Mutating a minibinder against a putative pterin-4-alpha-carbinolamine dehydratase

The target, a putative pterin-4-alpha-carbinolamine dehydratase from Planctomycetota: MTPEAPEELHVKNCISCSGEVPPLKGTDLDRLHIQIPKWSIEDEHHLSRKWSFKNFIEALDFVNQVAVIAEAEGHHPDISFSWGWVEIRIFTHKIDGLTESDFILAAKIQRVTEGDGECR

The starting minibinder, 72 residues long: SNKWEITEIYPDPNAKSKYSKEEQEKIIKYLKKYGKTFSPADMKKEILDYMKKLGKEKKYQADFIVKIRYKQ

Co-folded model of the target and the binder:
């Protein structure tokens, strides 16, 4: 048995960024995007995705689950929500752009719904 | 950790608006003056308690967008 195959994003751990890592651009973004295709990449700057829920409480419960994941990873999104929906935006503030940790966080967040995001 | 915060609450542009600019400004000033941070363990309670302070919990749940972030 050999562990040489690259692991999927959701099994990796986010790493702290000290501002020494350049933002991901171009084909590097495209490669990572394959694993989280329901997320949008906006302006090569942030990831975004919107989920639908039945009401405010179910949206809030999802928001809370996202916060727990973010705390475990040490990497935190911006979250907007209302009755029936949640929108999550992820980028690395220290570099004002995208790193692999943003994609790792996105992959872990989407597993909460197992890809059951109906509005996107 | 205890670093999550509500940064904005404002009327959902897709909801039937019953909210004046004056009311929006009061909400923003209230968040600036009295907004507090919370942990994920307290998040649901803190957000629901804040919605109650806006006076019409059911109406405000349906009419407002809530933005939260982790305070860096």
């Amino acid at each position: 048995m050999t562990p040489e195959a690259p692991e999927e994003l959701h099994v990796k751990n986010c790493i702290s960024c000290s501002g020494e890592v350049p933002p991901l651009k171009g084909t590097d973004l495209d490669r990572l995007h394959i694993q989280i295709p329901k997320w949008s990449i906006e302006d090569e700057h942030h990831l975004s995705r919107k989920w639908s829920f039945k009401n405010f409480i179910e949206a809030l419960d999802f928001v809370n689950q996202v916060a727990v994941i973010a705390e475990a990873e040490g990497h935190h999104p911006d979250i907007s929500f209302s009755w029936g929906w949640v929108e999550i935006r992820i980028f690395t503030h220290k570099i004002d752009g995208l790193t692999e940790s943003d994609f790792i966080l996105a992959a872990k967040i989407q597993r909460v719904t197992e890809g059951d995001g109906e509005c996107r | 950790s205890n670093k999550w915060e509500i940064t904005e609450i404002y009327p959902d542009p897709n909801a039937k608006s019953k909210y004046s600019k004056e009311e929006q400004e009061k909400i923003i000033k209230y968040l600036k003056k009295y907004g507090k941070t919370f942990s994920p363990a307290d998040m649901k309670k803190e957000i629901l308690d804040y919605m109650k302070k806006l006076g019409k919990e059911k109406k405000y749940q349906a009419d407002f967008i809530v933005k939260i972030r982790y305070k860096q």

The target site has a helical side, from Phe56 to Glu71, and a strand, from Asp78 to Ser82, flanked by His76, Pro77, Trp83 and Trp85. The binder lays its second helix against the helical side and pairs its second strand with the target's strand.

However plausible they look, all structures and binding effects here are computed rather than measured. Each variant is made from, and compared with, the best design so far, called the parent sequence. Mutated residues are always the binder's.

Variant 1. Binder Trp4 rests against target Ala67, Ala70 and His76 and hydrogen-bonds to Glu71; binder Tyr70 also meets His76. If the parent sequence acquires Trp4Leu and Tyr70Leu, which way does binding move?

Prediction: Sharply downward, most likely. No reliable bound arrangement emerges. Leucines may be too small to replace these rings, though neither mutation is tested alone.

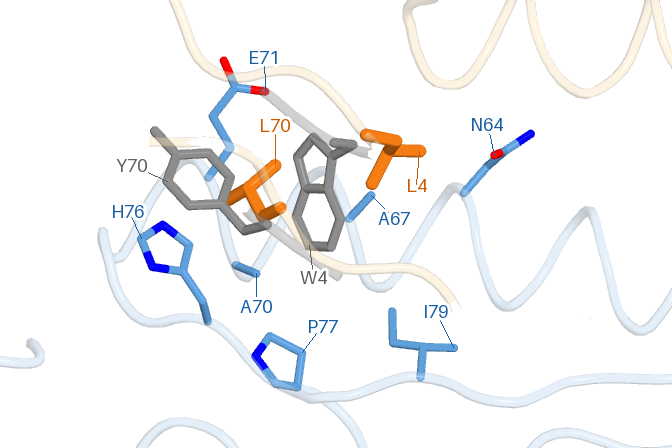
Trp4Leu and Tyr70Leu, with old side chains in gray, new ones in orange and target residues, including Ala67, Glu71 and His76, in blue. Here and below, any dashes link polar atoms that lie close in one sampled model; the text goes by what most predictions agree on, which may be fewer bonds.

Variant 2. In the binder's second helix, Asp42 has no lasting target contact, while Met43 lies against target Val63, Asn64 and Ala67. How does a binder with Asp42Leu and Met43Val compare with the parent sequence?

Prediction: It probably underperforms by a wide margin. Neither new residue keeps hold of the target, and binder Ser1 and Lys44 lose hydrogen bonds. Valine plausibly lacks methionine's reach, but Asp42Leu may contribute.

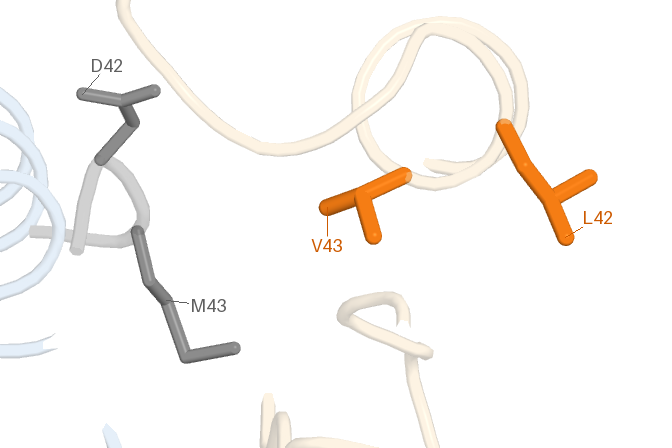
Met43Val and Asp42Leu, with the old binder superimposed on the new pose.

Variant 3. Binder Met43 touches target Val63, Asn64 and Ala67, and binder Tyr70 touches target His76. Would switching to Met43Gln and Tyr70Thr improve our hit?

Prediction: No, a large setback is expected. The binder cannot be placed with confidence. A polar amide on a largely nonpolar patch, the missing ring, or both could be responsible.

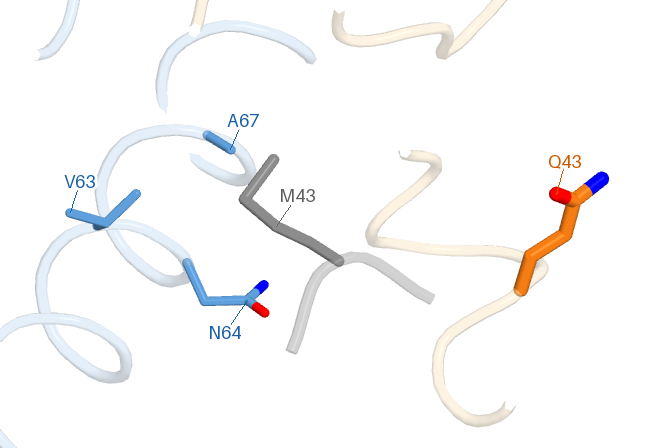
Met43Gln near target Val63, Asn64 and Ala67, with the variant superimposed on the earlier pose.

Variant 4. Binder Ala62, in the third helix, grazes target Ser82 and Trp83, while binder Met43 covers the patch around target Val63. Do Met43Glu and Ala62Trp give better affinity than the parent sequence has?

Prediction: No, much poorer computed affinity. The tryptophan settles against target Phe56, Ser82 and Trp83, but the glutamate finds no stable partner, and binder Lys44 leaves target Leu60. The cost of burying a charge may outweigh the added packing, although the two effects are not separated.

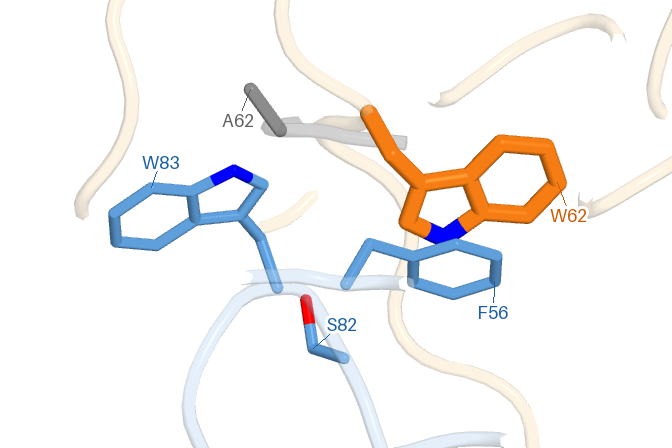
Ala62Trp with target Phe56, Ser82 and Trp83.

Variant 5. Binder Pro40, in the second helix, contacts target Ala67 and Glu71 and makes a backbone hydrogen bond to Asn64. Where would Pro40Asp send binding?

Prediction: Far downward, most likely. The binder shifts, the aspartate makes no lasting contact, and binder Met43 loses target Val63 and Asn64. Proline's compact ring probably suits this spot better than a negative charge near target Glu71.

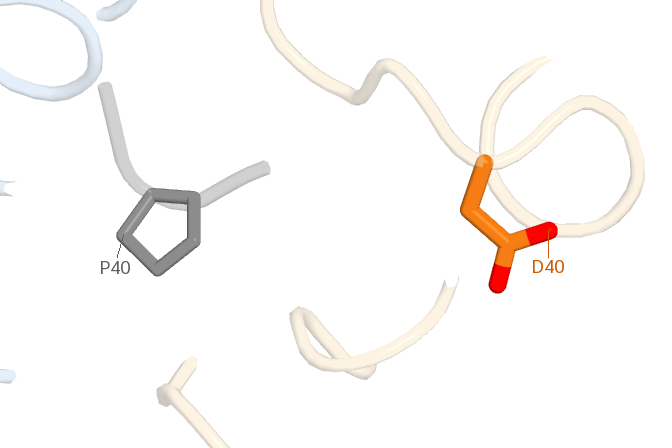
Pro40Asp, with the old binder superimposed on the new pose.

Variant 6. On the binder's second strand, Phe64 makes a backbone hydrogen bond to target Ser82, and Val66 meets target Phe81 through both backbone and side chain. How do Phe64Leu and Val66Ile affect the binder?

Prediction: It probably outperforms the parent sequence, and both mutations are carried forward. The backbone bonds persist, Ile66 reaches target Phe56 as well as Phe81, and binder Trp4 adds packing against target Glu71. Isoleucine's extra carbon may fill space between the two phenylalanines, but the credit belongs to the pair of mutations.

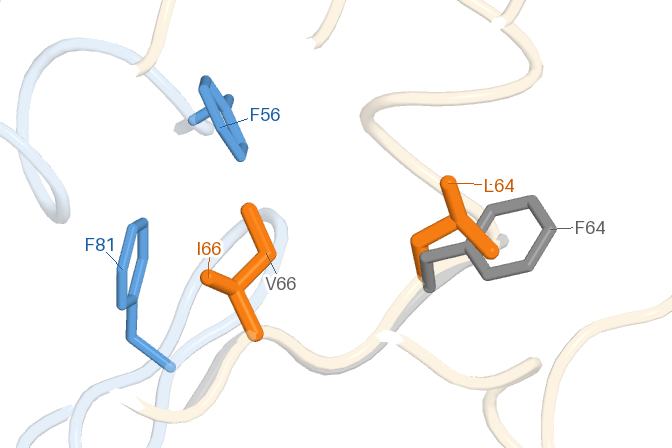
Val66Ile and Phe64Leu with target Phe56 and Phe81.

Variant 7. Binder Lys67, on the same strand, lies against target Ser80. Would trading the parent sequence for the Lys67Ile variant improve our hit?

Prediction: No, it is modelled as a lateral change and is not kept. Isoleucine still meets Ser80, suggesting that this contact needs no charge. Binder Arg69 gains target Asp78 and binder Gln72 gains target His93, while binder Trp4 loses its packing against target Glu71.

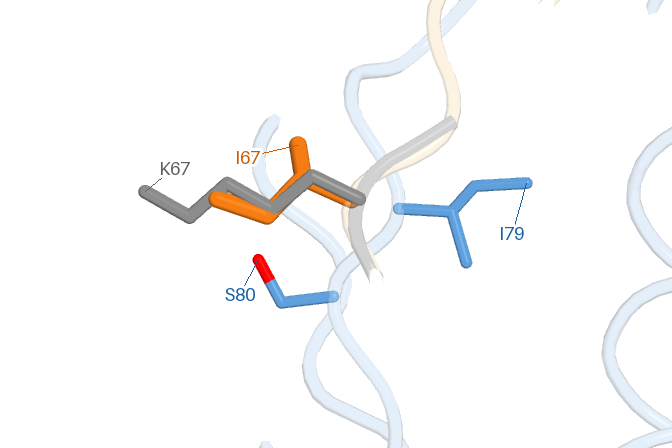
Lys67Ile with target Ile79 and Ser80.

Variant 8. Binder Ile47, in the second helix, sits against target Leu60 and Phe81. Does Ile47Tyr give better affinity?

Prediction: No, poorer affinity is expected. Tyrosine meets target Phe56 and Ile57 instead, and the backbone hydrogen bond to target Asn64 passes from binder Pro40 to Ala41. The ring seems too bulky for isoleucine's place, displacing the helix.

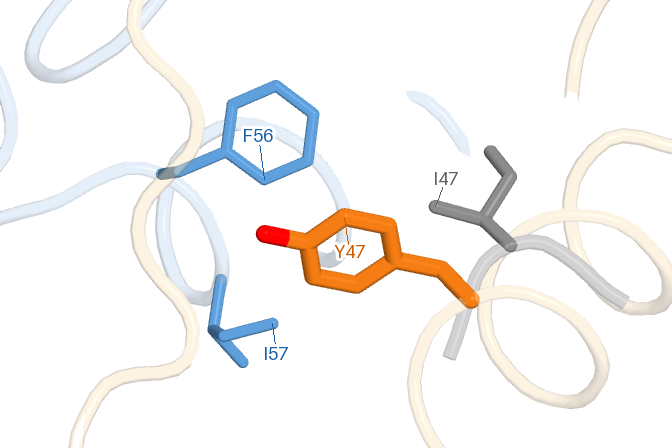
Ile47Tyr with target Phe56 and Ile57, the old binder superimposed on the new pose.

Variant 9. Binder Trp4, on the first strand, covers target Ala67, Ala70, Glu71 and His76 and hydrogen-bonds to Glu71. With Trp4Asn, which way does binding move?

Prediction: Steeply downward, most likely. No trustworthy complex is found. Asparagine can donate a hydrogen bond but cannot cover the same surface, so the broad ring probably matters, consistent with the variant containing Trp4Leu.

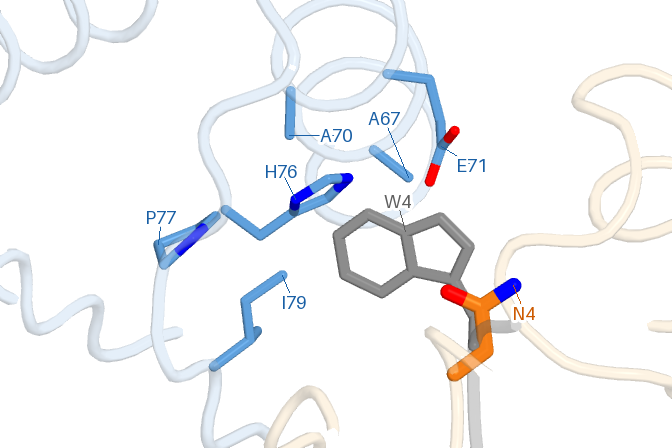
Trp4Asn with target residues including Ala67, Ala70, Glu71 and His76.

Variant 10. Binder Asp63, in the third helix, has no regular target partner; binder Ile68 pairs its backbone with target Ile79 and touches Phe81. How does a binder with Asp63Pro and Ile68Leu fare?

Prediction: It probably matches the parent sequence, which stays. Leucine preserves both interactions, apparently a tolerable nonpolar exchange, and proline just brushes target Ser82. Binder Gln61 and Ala62 lose target Phe56 and Trp83, respectively.

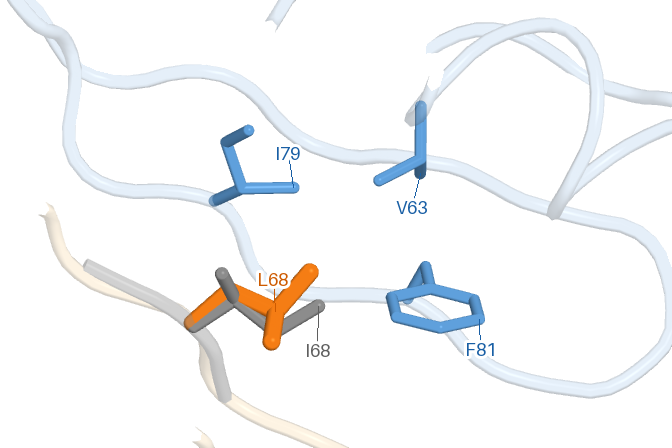
Ile68Leu with target Val63, Ile79 and Phe81.

Variant 11. Binder Leu48, in the second helix, contacts target Phe56, Ile57 and Leu60; binder Ile66 contacts target Phe56 and Phe81, pairing with the latter's backbone. Would adopting Leu48Phe and Ile66Ser improve our hit?

Prediction: No, a major setback is computed, with no dependable placement of the binder. Phenylalanine may crowd this hydrophobic patch, serine may leave it underfilled, or both.

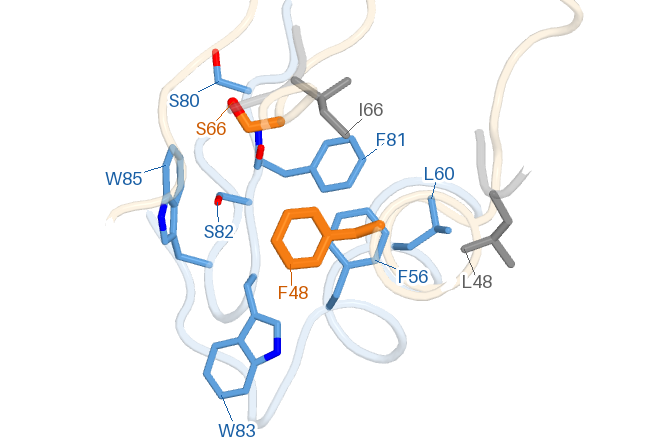
Ile66Ser and Leu48Phe near target residues including Phe56, Leu60 and Phe81, the variant superimposed on the earlier pose.

Variant 12. Binder Met43 spans target Val63, Asn64 and Ala67, and binder Gln61, in the third helix, touches target Phe56. Do Met43Val and Gln61Asn raise affinity?

Prediction: No, predicted affinity is far poorer. Valine only skims target Leu60, asparagine meets target Trp83, and binder Leu48 loses target Phe56. Every variant replacing Met43 fares badly, suggesting a need for its long nonpolar chain, though each carries a second mutation.

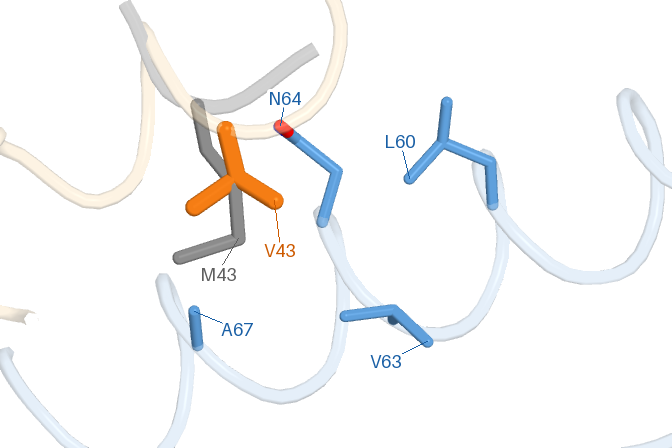
Met43Val with target Leu60, Val63, Asn64 and Ala67.

Variant 13. Binder Ala15 sits in a loop without persistent target contact. If the parent sequence acquires Ala15Lys, which way does binding move?

Prediction: Upward, most likely, and Lys15 joins the parent sequence. It lightly touches target Trp83, which binder Ala62 no longer packs against. Lysine can interact favorably with an aromatic ring, but so faint a contact does not really explain the gain.

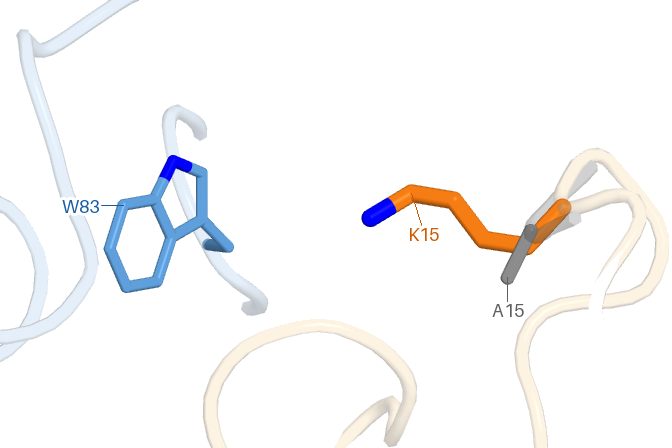
Ala15Lys with target Trp83.

Variant 14. Binder Asp12, another loop residue, grazes target Ser82 and Trp85. How does Asp12Met affect the binder?

Prediction: It probably falls far short of the parent sequence. Methionine grazes the same residues, and binder Gln61 loses target Phe56. These contacts hardly account for the size of the drop; perhaps aspartate helps shape the loop.

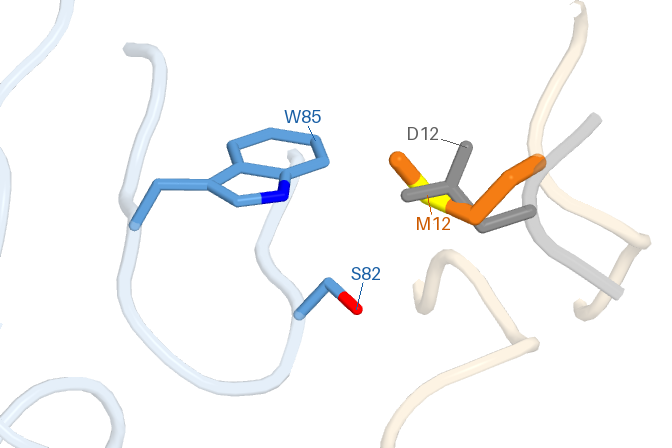
Asp12Met with target Ser82 and Trp85.

Variant 15. Binder Asp63 still has no regular target partner. Would taking Asp63Pro alone improve our hit?

Prediction: No, a setback is expected. Proline brushes target Ser82, and binder Gln61 again loses target Phe56, possibly because proline strains the third helix. Variant 10 shares that loss yet comes out level; it includes Ile68Leu and lacks Lys15, and either difference could matter.

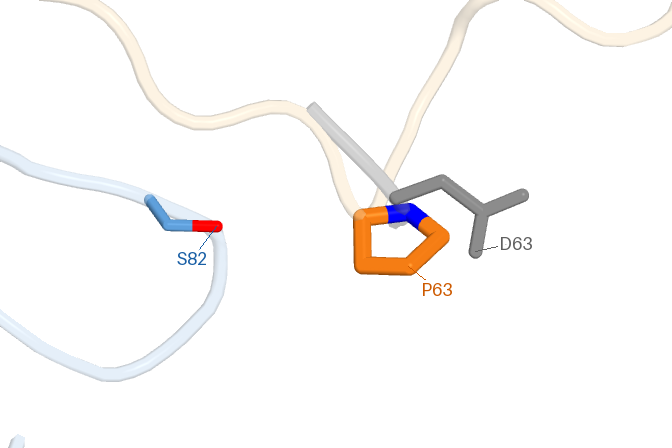
Asp63Pro with target Ser82.

Variant 16. Binder Ile47 still rests on target Leu60 and Phe81. Does Ile47Tyr give better affinity now that the parent sequence carries Lys15?

Prediction: No, much poorer modelled affinity. Tyrosine again moves to target Phe56 and Ile57, and binder Pro40 loses its bond to target Asn64 and its contact with Val68. A new hydrogen bond from Lys15 to the backbone of target Trp83 apparently cannot offset the poorer helix fit.

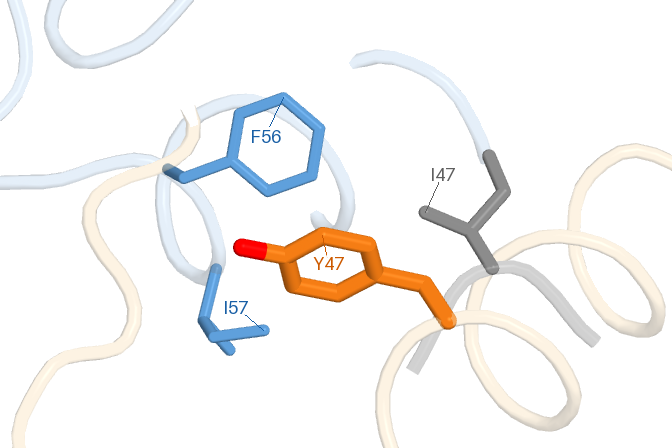
Ile47Tyr beside target Phe56 and Ile57, with the old binder overlaid on the new pose.

The best design overall is variant 13, which carries Ala15Lys, Phe64Leu and Val66Ile and is predicted to bind better than the start, through a confidently modelled interface: SNKWEITEIYPDPNKKSKYSKEEQEKIIKYLKKYGKTFSPADMKKEILDYMKKLGKEKKYQADLIIKIRYKQ

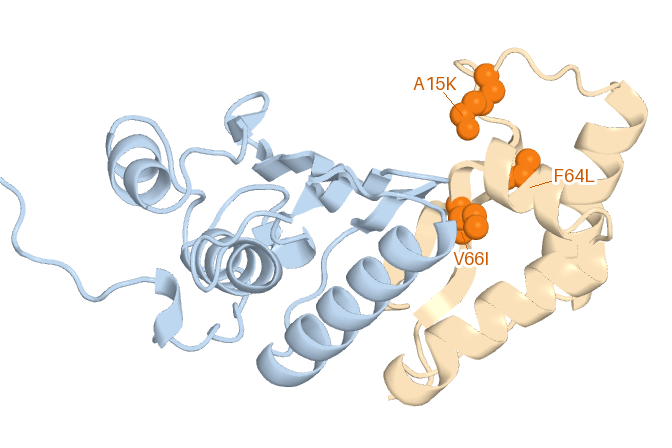
The whole final complex, with the target pale blue, the binder pale orange and side chains that differ from the start as orange spheres.

Along the target's helical side, the predictions favor closely fitting, largely nonpolar binder residues: a broad tryptophan at 4 by target Glu71 and His76, proline at 40 by target Ala67, probably methionine at 43 over target Val63, and branched aliphatic chains at 47 and 48 around target Leu60. Along the strand, they favor backbone bonds to target Ile79, Phe81 and Ser82, with binder Leu64 and Ile66 together and an aliphatic residue at 68. Binder position 67 accepts lysine or isoleucine, and the loop does best with Asp12 and Lys15, for uncertain reasons.

The predictions argue against shrinking binder Trp4 or placing aspartate at 40 or tyrosine at 47. Less certainly, they disfavor short or polar residues at 43, proline at 63, and phenylalanine at 48 combined with serine at 66. Contacts gained elsewhere do not appear to repay the loss of these central ones.